The target is a protein from a bacterial type VI secretion system, and the sequence shown may be just one domain of it. Its binding site consists of an exposed strand edge, a neighbouring helix with a largely hydrophobic face, and the loops around them.

Target sequence: MANALVDYFLQIDGVEGESTDQQYPGLIQIQSWQWAEENSGRWGFGSGGGAGKVEMKDFEFRMVSNKASPKLFLMCATGEHIQNAKLICRKSGKGQQEFLTISFASGLVSSFRTLGNMPISQLGHASGEVDGVLPTDQIRINFAQIEFEYREQRNDGTMGAVIKAGYDLKQNAPI

The starting design, a 75-residue minibinder: GGREKSEIEIEAKSAEVFKLWIKLVEEMLKDFKDELSPELRKALKKFLKELKEAEKRFLKTGEEATFRLEFEHEE

This is the structural model for those sequences.
């Protein structure tokens, strides 16, 4: 993966991935993720003061299909409880510093999709052999609690301030 | 306590993806035996049958497939 600026690793209790990274062996290496809170004009986490629509946002991520895929499929099908998960965002290349981690607690895999759209040769990809035949999985997980930890990296290579914030999504309140 | 729903969607648009999912479902039935309720095992066997039938149609005609499975859970 030439030119990648950020590595994403996901740790999910009970799920083994294929990462060979020396810092995060066995974690799930993911391509992308998103988590968003949407207010439908009245802010949707069970707003007590409005006629607003409640909308719970799942954590969504994408990965090339790997050894975690069948386990995540089965967790989606069974509703197996996820105690904890952690997303690790790390700068690639020189320095390789974690700048963001998101910790999740008490979750359920709500959606598993595999996007088998095109042969890899049609995508113009030049990476290793696993990219040649494998689809992309898109997974959504609903978690009850989220905690963010952000760490600024200064230009001189020292670590900046650490900012933490947590939220209980079921109670719509800070932790 | 409430009832949670989850969904699975598998798009198969190449022979390789059909082969992958057939293999993965066969491995689930074999290697995750203790994690399968009778109902889930039945659903996976049905899914496997559908995958194999759709693979045959794909190889013959190029017909792509999308599979959707839905489950309910007690929280």
């Amino acid at each position: 993966m030439a030119n990648a600026l950020v590595d994403y690793f996901l740790q999910i209790d009970g799920v083994e991935g294929e990462s060979t990274d020396q810092q995060y062996p066995g974690l799930i290496q993911i391509q992308s993720w998103q988590w968003a809170e949407e207010n439908s004009g009245r802010w949707g986490f069970g707003s007590g003061g409005g006629a607003g629509k409640v909308e719970m946002k799942d954590f969504e991520f994408r990965m090339v299909s790997n050894k975690a895929s069948p386990k995540l499929f089965l967790m989606c099908a069974t509703g197996e409880h996820i105690q904890n998960a952690k997303l690790i965002c790390r700068k690639s290349g020189k320095g390789q510093q974690e700048f963001l981690t998101i910790s999740f607690a008490s979750g359920l895999v709500s959606s598993f999709r595999t996007l088998g759209n095109m042969p890899i040769s049609q995508l113009g990809h030049a990476s290793g052999e696993v990219d040649g035949v494998l689809p992309t999985d898109q997974i959504r997980i609903n978690f009850a609690q989220i905690e963010f930890e952000y760490r600024e990296q200064r230009n001189d290579g020292t670590m900046g301030a650490v900012i933490k914030a947590g939220y209980d999504l079921k109670q719509n309140a800070p932790i | 306590g409430g009832r949670e729903k989850s969904e699975i969607e598998i798009e198969a648009k190449s022979a390789e993806v059909f082969k992958l999912w057939i293999k993965l479902v066969e491995e689930m039935l074999k290697d995750f035996k203790d994690e399968l309720s009778p109902e889930l095992r039945k659903a996976l066997k049905k899914f496997l049958k559908e995958l194999k039938e759709a693979e045959k149609r794909f190889l013959k005609t190029g017909e792509e497939a999308t599979f959707r499975l839905e489950f309910e859970h007690e929280e």

All structures and outcomes here are computed predictions, and no binding was measured.

At the start, the binder's first strand pairs with the target backbone at S110, F112 and T114, while its two helices cover target P70, F73, L74 and A77. Each trial makes one or more swaps in the reference, meaning the best design so far. Swaps always refer to binder residues.

Q: What does I8→M + E16→R do to the starting design?

A: It ranks far worse. Binder I8, on the first strand, sits among target F73, C76, A77 and F112, where helix meets strand. Binder E16, on the first helix, rests against target V133. The variant has no reliably predicted placement, so its contacts are unknown. Methionine may fit the hollow less well than branched isoleucine, but the charge reversal could also be responsible.

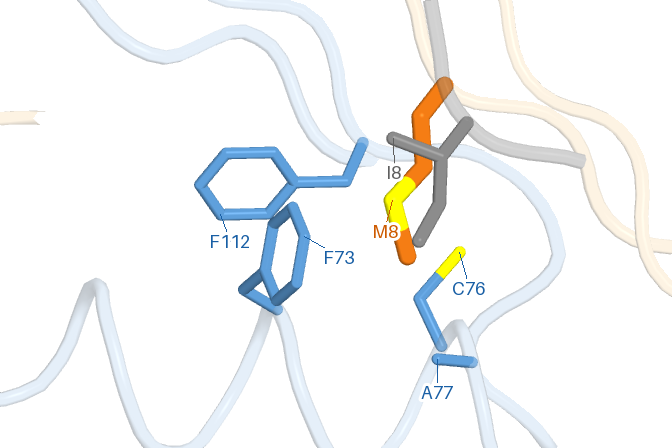
The I8→M swap, with the old side chain in gray, the new one in orange, and target F73, C76, A77 and F112 in blue. Dashes in these pictures mark polar contacts in a single prediction; the text follows the consensus of the predictions, so the two can differ.

Q: How does I8→R + F32→V fare?

A: This pair is expected to reduce affinity sharply, and again the binder cannot be placed with confidence. Arginine brings a charge to a hydrophobic site, where burial is usually costly. Valine is much smaller than binder F32, which reaches from the first helix to target K71 and L74. Either swap could do harm.

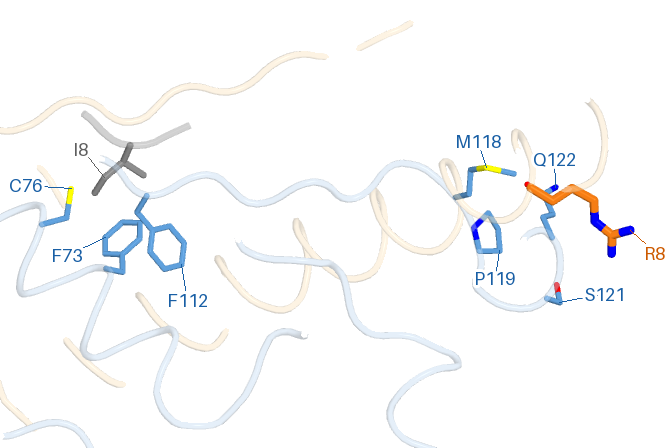
The I8→R variant laid onto the earlier design's pose, with target residues including F73, C76 and F112.

Q: Leucine is an isomer of isoleucine. What follows from I8→L + I10→L?

A: The variant ranks far worse. In the reference, binder I10 lies against target F112 and T114, on the same strand face as I8. With the leucines, the modelled complex is too uncertain to assign contacts. Isoleucine branches next to the backbone and favors strands, whereas leucine branches farther out, so shape or strand preference probably matters at one or both positions.

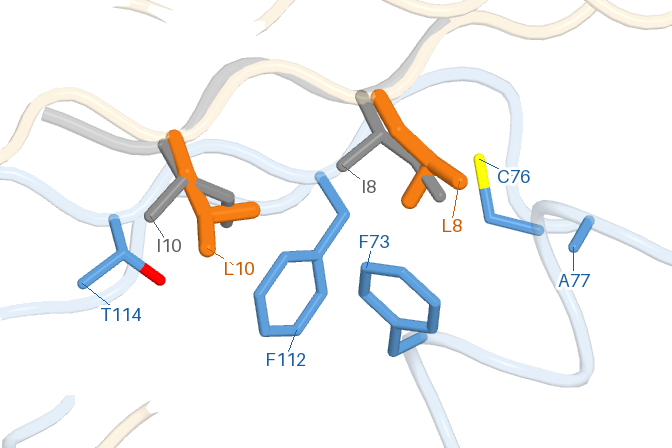
The swaps I8→L + I10→L beside target F73, C76, A77, F112 and T114.

Q: What is the effect of V17→I, in the first helix?

A: It is expected to reduce affinity. Valine and isoleucine both touch target P135, so the contacts offer no clear explanation. There may be little room for an extra methyl group against this loop.

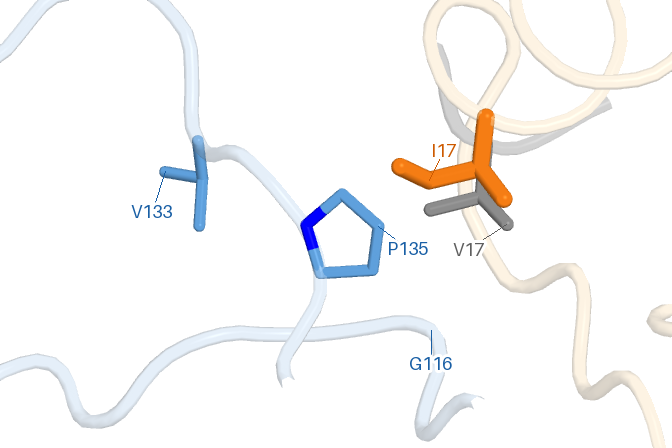
The V17→I swap near target G116, V133 and P135.

Q: How does L24→I + H73→M compare with the reference?

A: It ranks worse. Binder position 24, in the first helix, meets target P70 with either side chain. On the second strand, methionine keeps histidine's contacts with target T78 and G79 but loses its hydrogen bond to the backbone of target C76. Elsewhere, binder E4 and S6 lose their packing against target L108 and S110 respectively, while binder L69 reaches target F73. The missing hydrogen bond is a plausible cause, though neither swap is isolated.

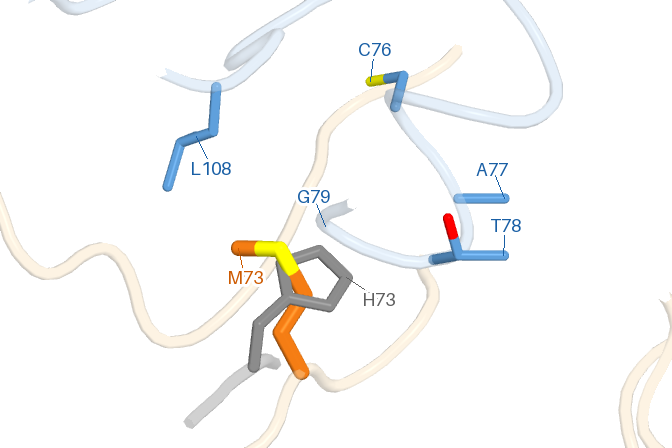
The H73→M swap with target C76, A77, T78, G79 and L108.

Q: What happens with I10→G + K13→R?

A: A large reduction in affinity is expected. Lacking a side chain, binder G10 loses target F112 and only grazes T114. In the adjoining loop, binder K13 hydrogen-bonds to target N117, which arginine hardly contacts. Target F73 also loses binder F47 and gains binder L24. Glycine probably leaves a gap and loosens the strand, although the loop swap may contribute.

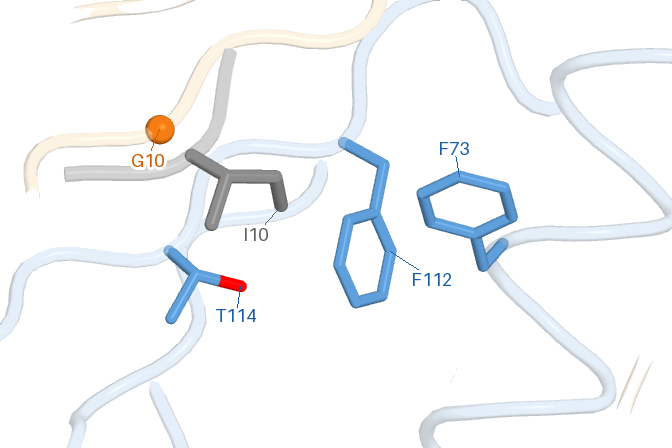
The I10→G swap beside target F73, F112 and T114.

Q: Where does E7→L + F32→M rank?

A: Worse than the reference, which is still the starting design. Binder L7 preserves the backbone hydrogen bonds to target S110 and F112 but gives up glutamate's contact with target S111. Binder M32 retains target L74 and loses K71. Binder E35 is also no longer close to the like-charged target E80, but any relief seems outweighed, perhaps by the thinner packing.

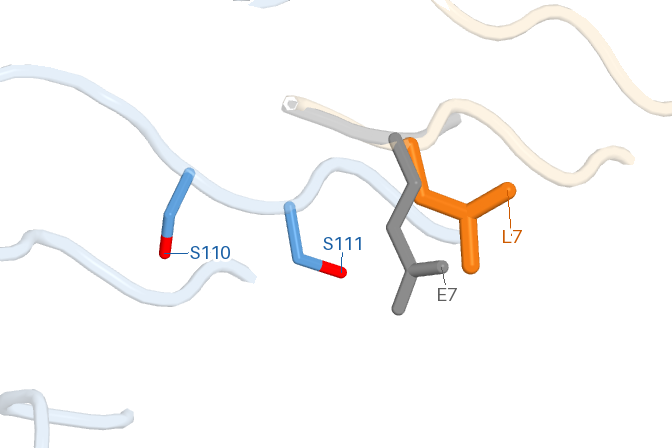
The E7→L swap next to target S110 and S111.

Q: What comes of S6→T + A15→L?

A: The pair is expected to enhance affinity, and this design becomes the reference. On the first strand, threonine keeps serine's hydrogen bond to the backbone of target C76 and its packing against C76 and S110, while also reaching target L108. Binder L69 gains contact with target F73. Threonine plausibly suits the spot because it retains the hydroxyl, adds a methyl group and favors strands. Neither residue at binder position 15 contacts the target consistently, but leucine could act through the first helix, so the credit cannot be divided.

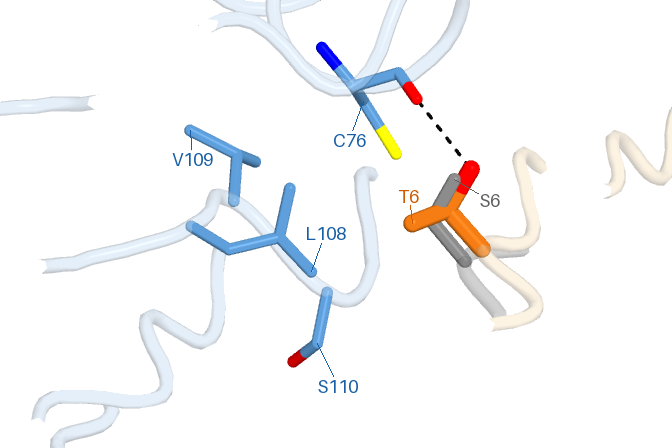
The S6→T swap among target C76, L108, V109 and S110.

Q: How does the design respond to L24→S?

A: It ranks better, and the swap is carried forward. Serine touches target P70 just as leucine does, while binder L69 loses its contact with target F73. These contacts do not explain the gain. Since isoleucine here belongs to a pair that ranks worse, a small or polar residue may sit more comfortably beside the proline, but that is tentative.

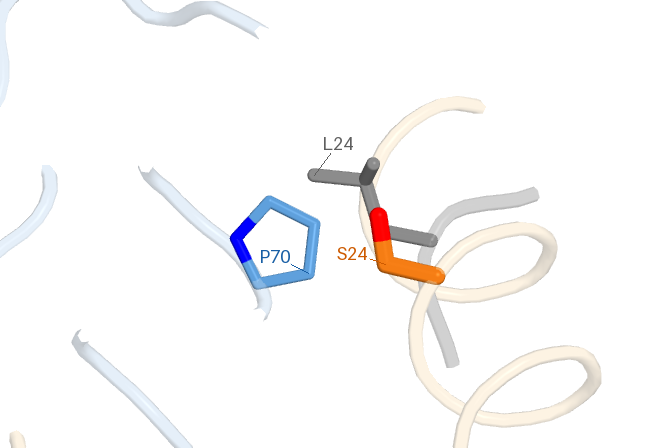
The L24→S swap beside target P70.

Q: What does H73→F do on its own?

A: It is expected to reduce affinity greatly. In the current reference, binder H73 hydrogen-bonds to the backbone of target T78 and rests against T78 and G79. Phenylalanine keeps that packing and adds target A77, but its ring cannot make the bond. Methionine also loses a backbone hydrogen bond here, which suggests that the end of the target helix prefers a polar partner to additional hydrophobic surface.

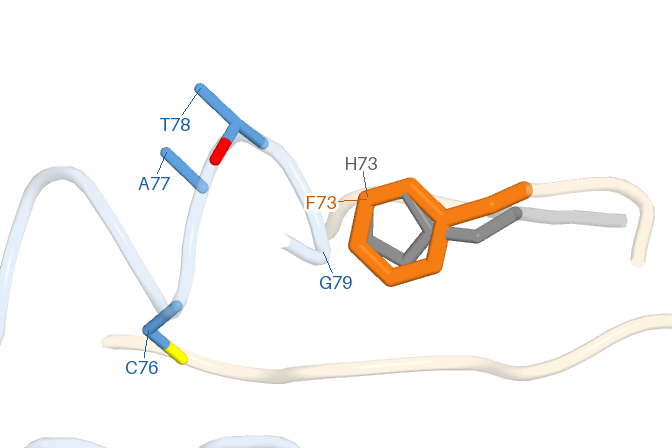
The H73→F swap with target C76, A77, T78 and G79.

Q: What is the outcome of I8→V + L20→E?

A: The variant ranks worse. Binder V8 still touches target F73, C76 and F112 but falls short of A77. In the first helix, binder L20 lies against target P135, whereas glutamate finds no lasting partner. Binder I10 also loses target F112. Reduced hydrophobic coverage is a likely cause, and either swap may contribute.

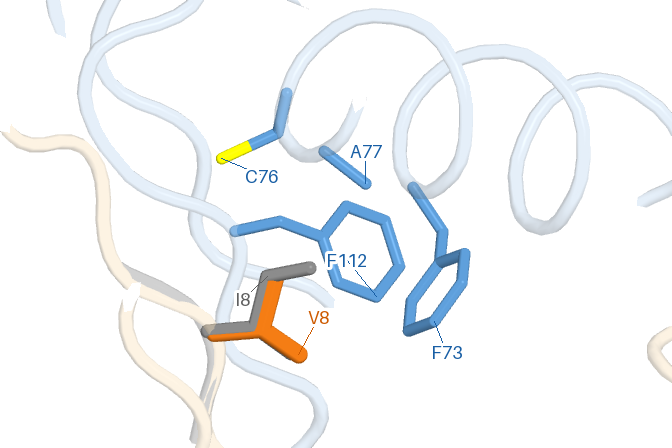
The I8→V swap among target F73, C76, A77 and F112.

Q: How does M28→V + K45→E turn out?

A: It ranks far worse. Binder M28 extends from the first helix to target P70 and F73, while the shorter valine touches target L74 instead. Binder I10 again loses target F112. Binder position 45, in the second helix, has no consistent target contact before or after. Losing methionine's reach is the more visible explanation, though the charge reversal could affect the binder's own fold.

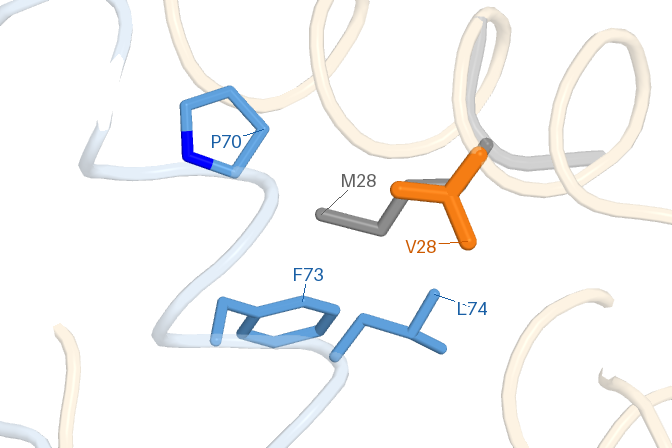
The M28→V swap facing target P70, F73 and L74.

Q: What results from L59→E + H73→F?

A: Affinity is expected to fall steeply. Binder position 59, in the second helix, makes no regular contact with the target as either residue. The new phenylalanine touches target G79 and L108, giving up both the packing against target T78 and the hydrogen bond to its backbone. H73→F alone ranks far worse, so this trial says little about L59→E.

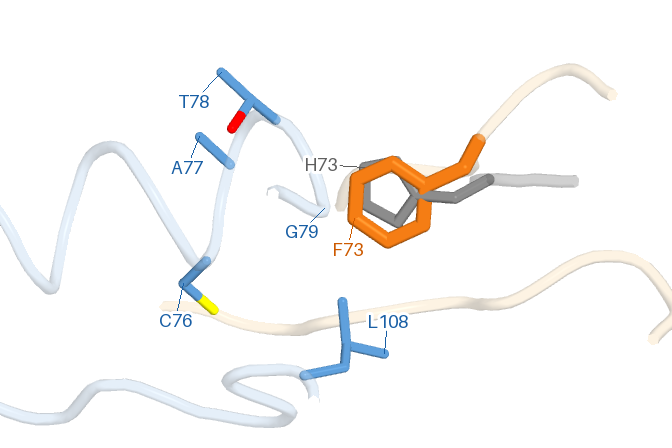
The H73→F swap near target C76, A77, T78, G79 and L108.

Q: How does E16→A compare with the reference?

A: It ranks about the same, and the reference keeps E16. Both side chains only skim the target loop at D131, G132 and V133, so the glutamate appears to contribute little. That makes I8→M the stronger suspect in the first trial, although tolerating alanine does not imply tolerating arginine.

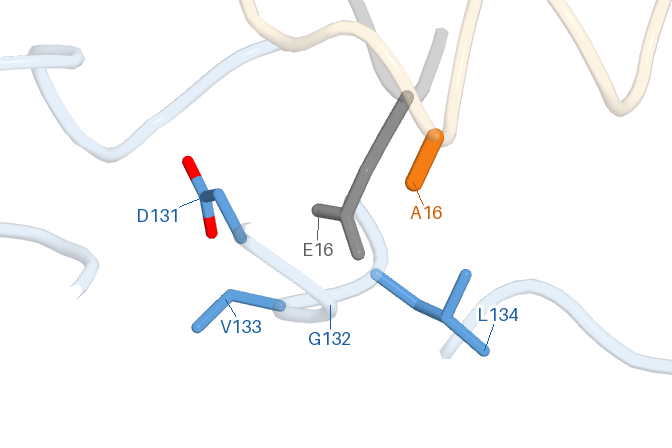
The E16→A swap beside target D131, G132, V133 and L134.

Q: What is the effect of E4→V + E9→I, both on the first strand?

A: Together they are expected to enhance affinity, and both enter the reference. Binder V4 keeps the contact with target L108, now offering it a nonpolar partner. Binder I9 retains the backbone hydrogen bonds to target F112 and T114 and still lies against R113, although glutamate's salt bridge to that arginine is gone. Binder W21 gains contact with target S69. Exposed salt bridges often contribute little, and these branched residues may stabilize the pairing strand enough to outweigh the loss. The trial does not show which swap matters more.

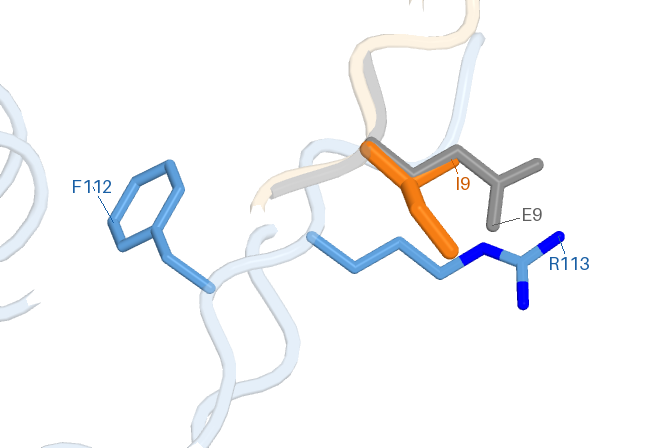
The E9→I swap next to target F112 and R113.

Q: What happens with M28→V + H73→F?

A: This design ranks far worse, and the reference stands. Binder V28 touches target P70 and L74 but again misses target F73. The phenylalanine at binder position 73 meets target A77, T78 and G79 without histidine's hydrogen bond. Binder W21 loses target S69 and P70, binder E35 comes near the like-charged target E80, and binder L69 gains target F73. Because H73→F is damaging alone and M28→V appears only in pairs, valine's own cost remains uncertain.

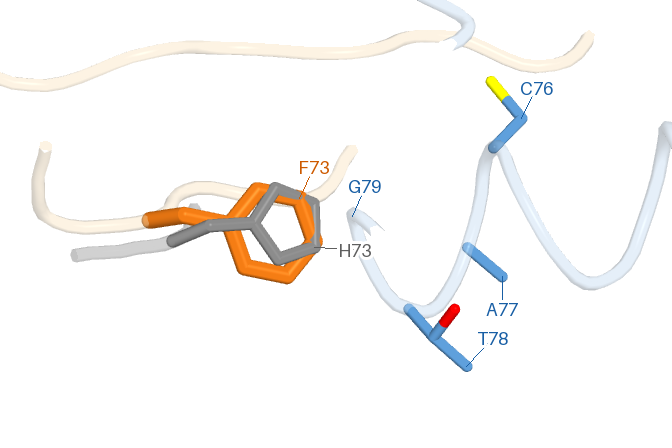
The H73→F swap alongside target C76, A77, T78 and G79.

The best design overall carries E4→V + S6→T + E9→I + A15→L + L24→S. It ranks far better than the start, and its interface is predicted with confidence.

Its sequence: GGRVKTEIIIEAKSLEVFKLWIKSVEEMLKDFKDELSPELRKALKKFLKELKEAEKRFLKTGEEATFRLEFEHEE

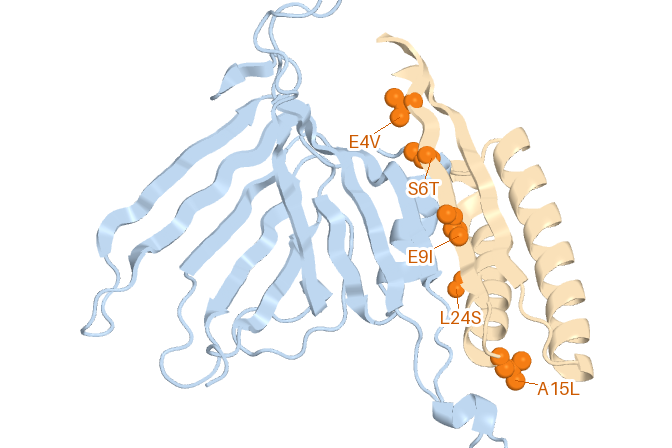
The whole final complex, with the target in pale blue, the binder in pale orange, and side chains that differ from the start as orange spheres.

Against this target, the predictions favor a binder strand that pairs with the target backbone from S110 to G116 and carries side chains branched close to the backbone. Isoleucines at binder positions 8 and 10 cover the hydrophobic patch around target F73 and F112, and every variant replacing either ranks worse. Threonine at binder position 6, valine at 4 and isoleucine at 9 fit the same pattern, though each is supported only as part of a pair.

Around that strand, the predictions favor a hydrogen-bonding histidine at binder position 73, a compact valine at 17 against target P135, and a small serine at 24 beside target P70. Binder W21, M28 and F32 supply large hydrophobic side chains against the target helix, although W21 is never varied and the others change only in pairs. Binder position 16 accepts alanine as readily as glutamate. The changes to avoid, on these predictions, are charging, shrinking or reshaping binder positions 8 and 10, shortening the hydrophobic side chains that reach the target helix, and trading the hydrogen bond of binder H73 for nonpolar contact.